Q: The target is a DUF86 domain-containing protein from Candidatus Nanohaloarchaea.

Target sequence: MKQEIEYKLEQLQEQVSRLEQSQNMDLEELRKDQMIFNAVERQFQVAIEIVIDISSKINSYEGAKSPESYKESIANLSELGVLEQEFAEKFQNVASFRNVLVHFYADVDEEKVHKYLTEDLDDFKQFAESVAAYTRELEE

Starting binder sequence: SENRALYKRLISEAIDVDSVRDRAARFAYIMNLYNRAQANLAAVLGAPNPDPELIAKLQKLIAYLIGLLPEEHRAGIRAALEEERRRRGQ

The predicted pose of the binder on its target:
């Protein structure tokens, strides 16, 4: 379990690094480059799916009741002592973003995606750091 | 078109649903989106040349919003939609 999570954290950090390459683009620049915009959307989708996968693995390892939703799987990490409560309550909202990206891909407003890119990318780093701290306490 | 712009606005606002923590406020937020999506669909259906792609997108959005509601409300809303669709002969 520890090695599986550590591998997933490397994948998450790679996606965050890719998103950081676009983080300083203003909204007008992002609107002009459909290739970069589509890449940013895909990178967010992949990053959030890794977050969900890590969250599900930790819930299962800790013997928690199976979450009924992706949102719940992330939120439960605060009860398991992995995430700070206020952070988990905010960060679980990425589940709605992922669902909209998956179901309404071509119709997501560039402004909303840009807001996540400029304002919320650090949350993915905070998630990764918290999970890394948790994994250091795990038995090998 | 104005109707397509309203549709895109609703998509953007649907992302924020989980940011509303209070249960009653979250329900009201979802219902506001649902009612606006229904009004948008009605406007598209009433146009001289209704856009079938936009109709399908709005129907999908309405179904998604219903899925966000607590179970006790979903059945009633689905029943009301089925009755409305049947009444329109559509």
């Amino acid at each position: 379990m520890k090695q599986e999570i550590e591998y997933k954290l490397e994948q998450l950090q790679e996606q965050v690094s890719r998103l950081e390459q676009s983080q300083n683009m203003d909204l007008e620049e992002l609107r002009k480059d459909q290739m970069i915009f589509n890449a940013v959307e895909r990178q967010f989708q992949v990053a959030i799916e890794i977050v969900i996968d890590i969250s599900s693995k930790i819930n299962s390892y800790e013997g928690a009741k199976s979450p009924e939703s992706y949102k719940e799987s992330i939120a439960n990490l605060s009860e398991l002592g992995v995430l700070e409560q206020e952070f988990a309550e905010k960060f679980q909202n990425v589940a709605s973003f992922r669902n909209v990206l998956v179901h309404f891909y071509a119709d997501v407003d560039e402004e909303k995606v840009h807001k996540y890119l400029t304002e919320d990318l650090d949350d993915f780093k905070q998630f990764a750091e918290s999970v890394a701290a948790y994994t250091r306490e795990l038995e090998e | 078109s104005e109707n397509r712009a309203l549709y895109k606005r609703l998509i953007s606002e649907a992302i924020d649903v989980d940011s509303v923590r209070d249960r009653a406020a979250r329900f009201a937020y979802i219902m506001n989106l649902y009612n606006r999506a229904q009004a948008n669909l009605a406007a598209v259906l009433g146009a001289p040349n209704p856009d079938p792609e936009l109709i399908a997108k709005l129907q999908k959005l309405i179904a998604y919003l219903i899925g966000l509601l607590p179970e006790e409300h979903r059945a009633g809303i689905r029943a009301a939609l089925e009755e409305e669709r049947r009444r329109r002969g559509q």

All structures and binding changes here are computed, not measured in the lab.

What does D18N do in the binder's loop?

A: It is predicted to be neutral. D18 makes a salt bridge with target K71 and a hydrogen bond to target S96. Asparagine gives these up but still rests against K71 and gains a backbone hydrogen bond with target N93, which may compensate. The starting sequence remains the working design.

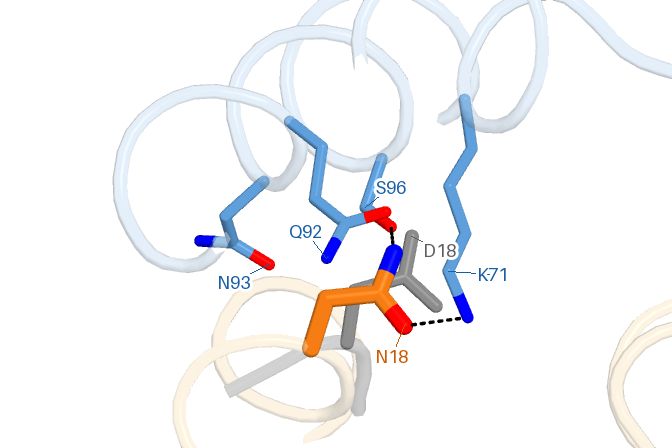
D18N near target K71, N93 and S96, with the old side chain gray, the new one orange and target residues blue. Here and below, any dashes link polar atoms that lie close in one sampled model; a bond that most other predictions lack is treated as absent in the text.

Q: What about K8A/D18E/K60E?

A: This variant is predicted to bind more weakly and is dropped. The complex cannot be modelled reliably, so the new contacts are unknown. Binder K8, in helix 1, only grazes target D107, whereas K60, in helix 3, lies against target F104 and hydrogen-bonds to the H103 backbone. Reversing that charge or lengthening residue 18 could be costly, but the effects cannot be separated.

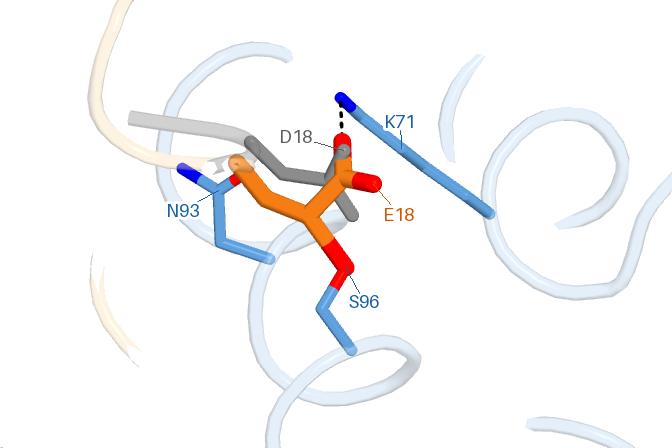
D18E beside target K71, N93 and S96.

Q: And S19K, in the loop?

A: It is predicted to stabilize the complex and is carried forward. Serine hardly reaches target N93, while lysine packs against it and adds a backbone hydrogen bond. Binder I15 and D18 also gain backbone hydrogen bonds with N93, suggesting that the whole segment seats better.

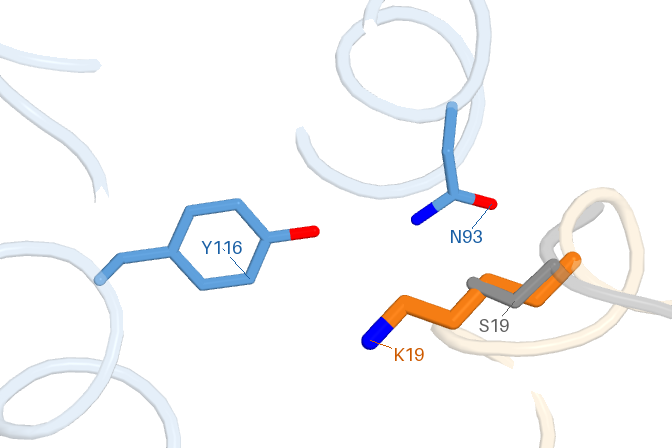
S19K with target N93 and Y116.

Q: How does D16P fare?

A: It is predicted to be strongly deleterious and is discarded. Binder D16, at the end of helix 1, forms a salt bridge with target K112. No dependable arrangement emerges for the variant, but proline lacks both the charge and a backbone NH, so it may disturb the helix as well as the pairing.

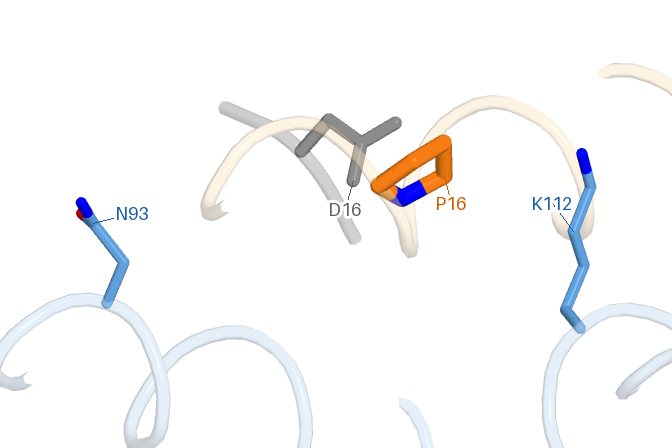
D16P near target N93 and K112.

Q: What happens with A14L in helix 1?

A: The binder is predicted to bind more tightly, so L14 joins the working design. Alanine scarcely meets target V100. Leucine reaches both V100 and F104, probably filling space over this hydrophobic patch, and binder I11 gains contact with target D107.

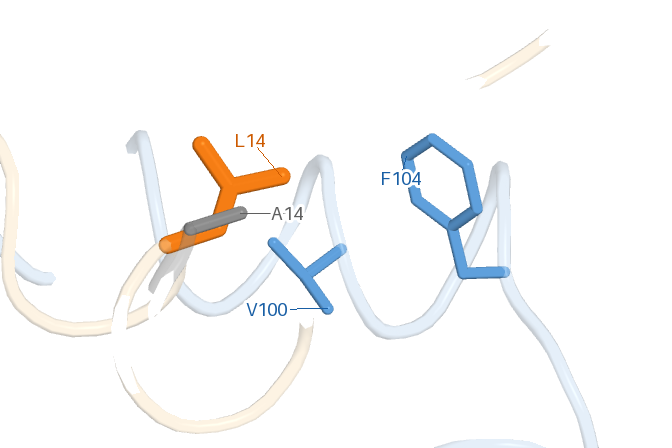
A14L facing target V100 and F104.

Q: What about K19A?

A: It is predicted to destabilize the complex, and lysine stays. Alanine loses the backbone hydrogen bond and most of the packing with target N93. As with serine, a short side chain seems insufficient to hold the loop there.

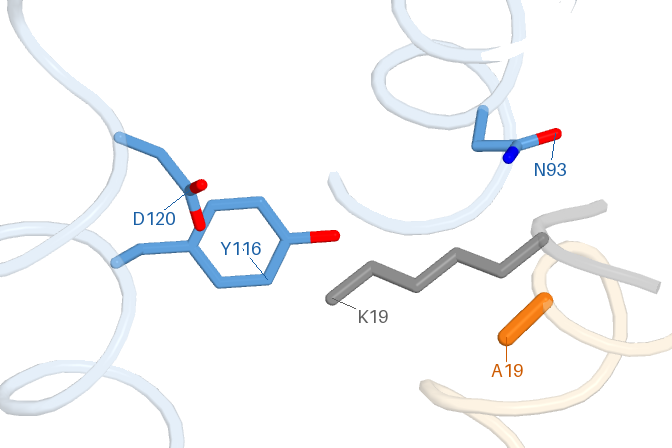
K19A with target N93, Y116 and D120.

Q: And D18N/V20P/P70K?

A: The combination is predicted to be beneficial and becomes the working design. N18 trades the salt bridge with target K71 for a hydrogen bond. Binder S12 gains a hydrogen bond to target D109, and binder Y64 to target N99. Positions 20 and 70 make no lasting target contact, though moving prolines could reshape the loop and helix 3. D18N alone was predicted neutral in the starting sequence, and no single replacement can be credited.

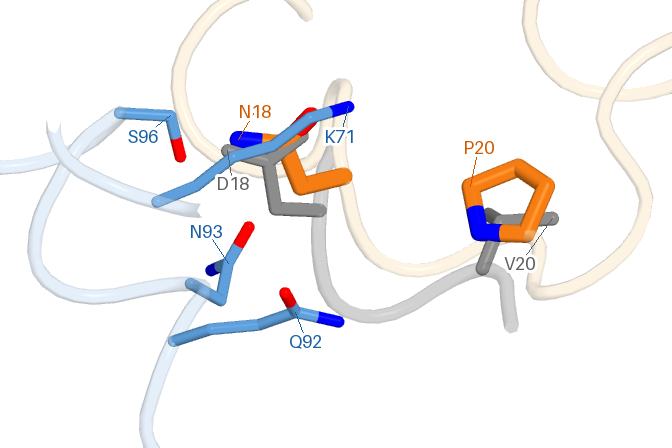
D18N and V20P near target K71, N93 and S96.

Q: What does R21K/E53V/L81A do?

A: It is predicted to leave binding about the same and is not adopted. In the loop, lysine preserves arginine's salt bridge with target E89. Binder positions 53 and 81, in helix 3, have no steady target contact before or after.

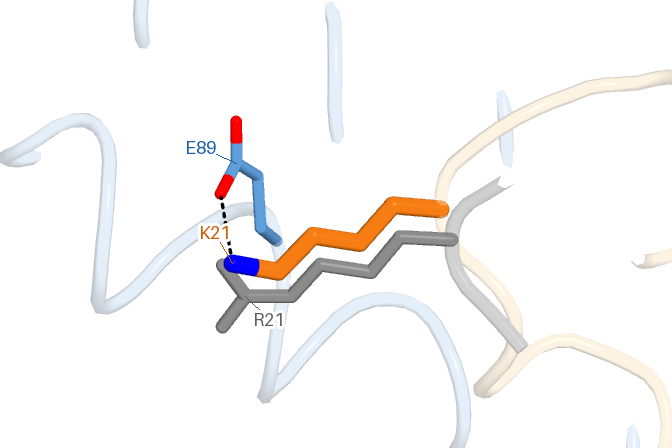
R21K opposite target E89.

Q: How about D16P/E71Y?

A: This variant is predicted to bind far more weakly and is set aside. P16 loses the salt bridge with target K112 and instead contacts N93, S96 and Y116. Binder I15 loses its backbone hydrogen bonds with N93 and S96, and N18 leaves target K71. New contacts, including binder Y71 in helix 3 against target S69, apparently cannot compensate. Proline is the likelier cause, given its predicted effect alone.

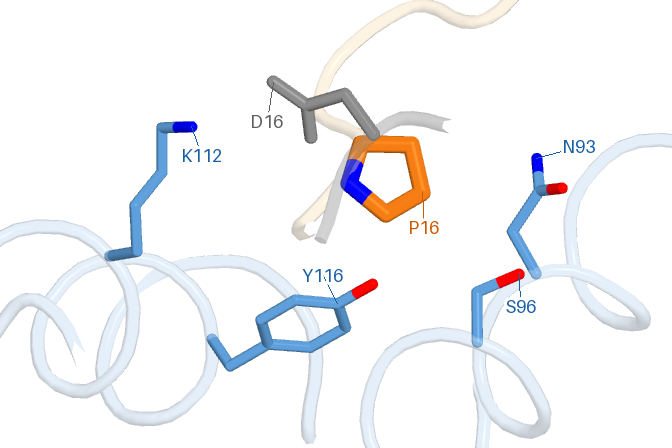
D16P among target N93, S96, K112 and Y116.

Q: And R21K by itself?

A: It is predicted to be neutral, so the working design stands. This time lysine makes no persistent target contact. Outcomes are similar with and without the salt bridge to target E89, suggesting that it contributes little.

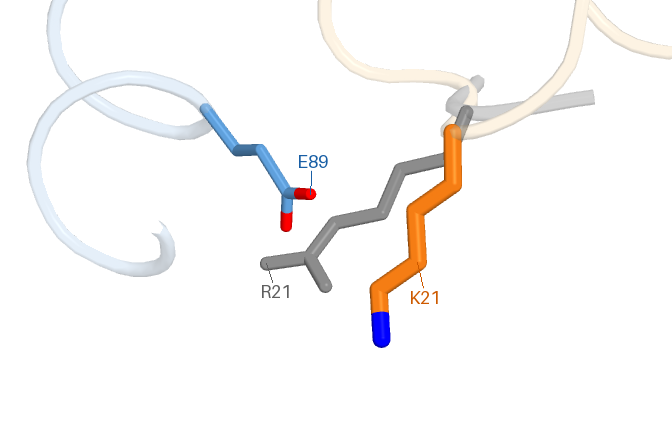
R21K near target E89.

Q: What comes of K8R/R9Q in helix 1?

A: Little change in binding is predicted, and neither is retained. Binder position 8 exchanges packing against target D107 for a salt bridge with E110, perhaps an even trade. Position 9 stays clear of the target.

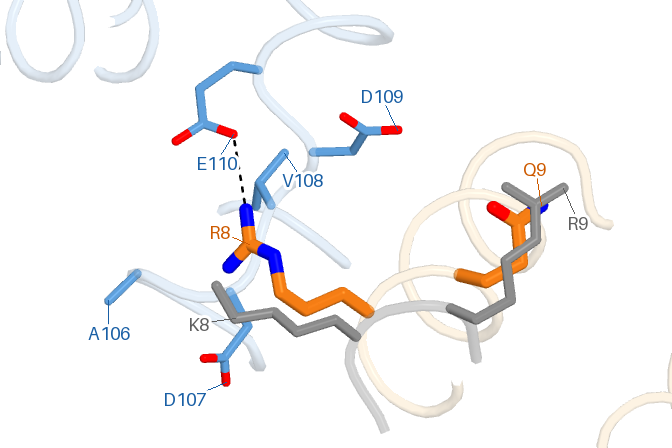
K8R and R9Q near target D107, D109 and E110.

Q: What about S12D/L14M, in the same helix?

A: The pair is predicted to be deleterious and is left out. Methionine keeps leucine's contacts with target V100 and F104. Aspartate touches target K112, but replaces serine's hydrogen bond to D109 with a nearby like charge. Repulsion is a plausible cause, although methionine may also fit less well.

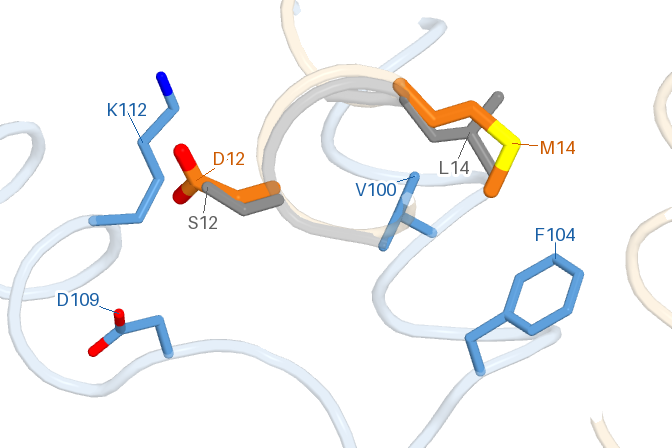
S12D and L14M with target V100, F104, D109 and K112.

Q: And E71A/E82Y in helix 3?

A: These are predicted to be neutral and are not kept. Binder E71 only brushes target E68 and S69, so alanine removes little. Neither residue at position 82 engages the target.

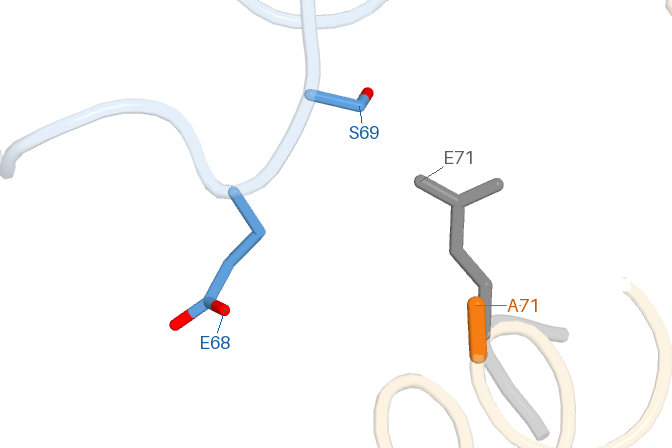
E71A near target E68 and S69.

Q: How does R9Q/R21Y turn out?

A: It is predicted to stabilize the complex, and both enter the working design. Tyrosine packs against target E89 in place of the salt bridge, and binder S12 gains a backbone hydrogen bond with target K112. Q9 remains out of contact. The ring may offer a better packing surface, but Y21 is never tested alone.

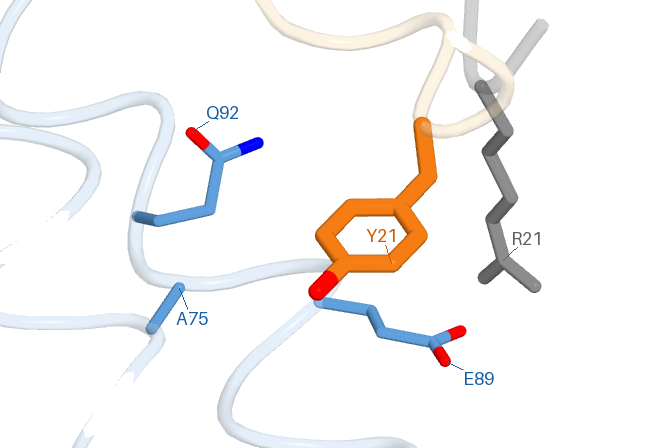
R21Y beside target A75, E89 and Q92.

Q: What about K19L/Y64V?

A: This variant is predicted to destabilize the complex greatly and is dropped. L19 keeps lysine's contacts with target N93. In helix 3, V64 still touches target F104 but cannot make tyrosine's hydrogen bond to N99. Binder S12 also loses its bond with K112, while K60 gains packing against H103. Losing the tyrosine seems the likelier cause, though the lysine's charge could matter too.

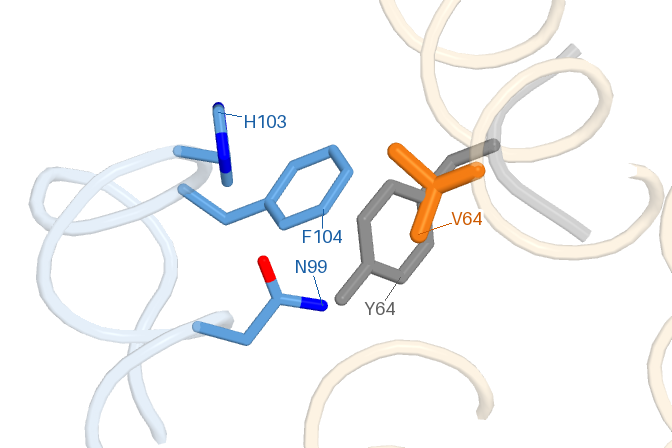
Y64V facing target N99, H103 and F104.

Q: And F27Y in helix 2?

A: It is predicted to be neutral, and phenylalanine stays. Neither ring makes steady contact with the target, so the added hydroxyl has no evident partner there.

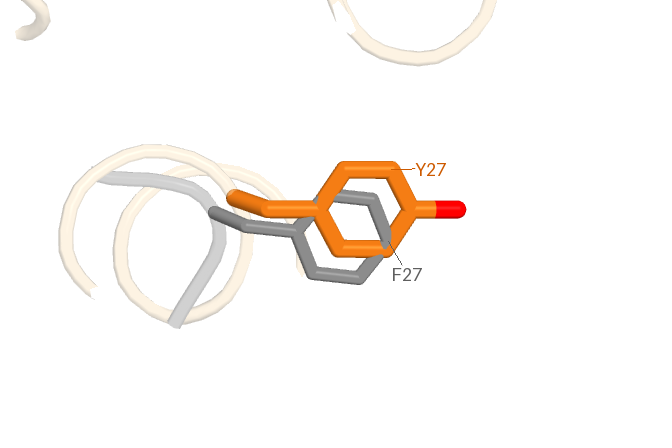
F27Y, with no target residue close enough to be drawn.

Q: Which design is best overall?

A: The one carrying R9Q/A14L/D18N/S19K/V20P/R21Y/P70K. It is predicted to bind far more tightly than the start, with a confidently modelled interface.

Final sequence: SENRALYKQLISELIDVNKPYDRAARFAYIMNLYNRAQANLAAVLGAPNPDPELIAKLQKLIAYLIGLLKEEHRAGIRAALEEERRRRGQ

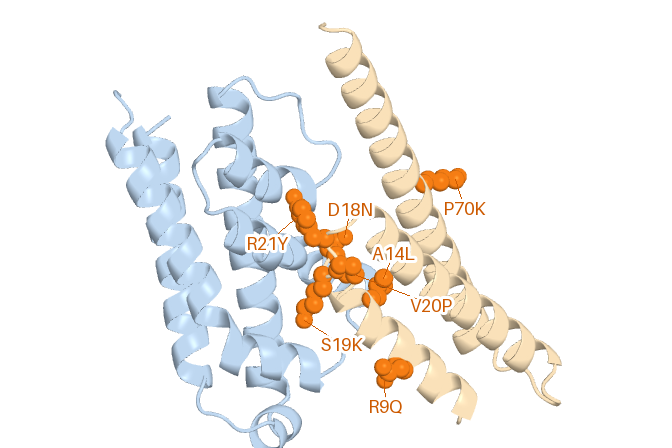
The final complex, with the target pale blue, the binder pale orange and side chains that differ from the start as orange spheres.

Q: What does this target want from a binder?

A: The predictions favor hydrophobic side chains over target F97, V100 and F104, supplied by binder I11, L14, I15 and L61. Binder Y64 joins this patch while hydrogen-bonding to target N99, and K60 contacts H103 and F104.

Around it, they favor complementary polar groups: binder D16 for target K112, a small uncharged hydrogen-bonding residue like S12 for D109, and Y7 and K57 for D107. In the final model, binder E71 and E72 also pair with target K71, and R78 with target E68 and E72, though E71 appeared dispensable earlier.

In the loop, the favored pattern is backbone hydrogen bonding with target N93, supported by a long side chain at 19, with N18 against target K71 and Y21 against E89.

The predictions disfavor proline at 16 and alanine at 14 or 19. Less certainly, since these replacements came with others, they argue against an acid at 12 and a small side chain at 64.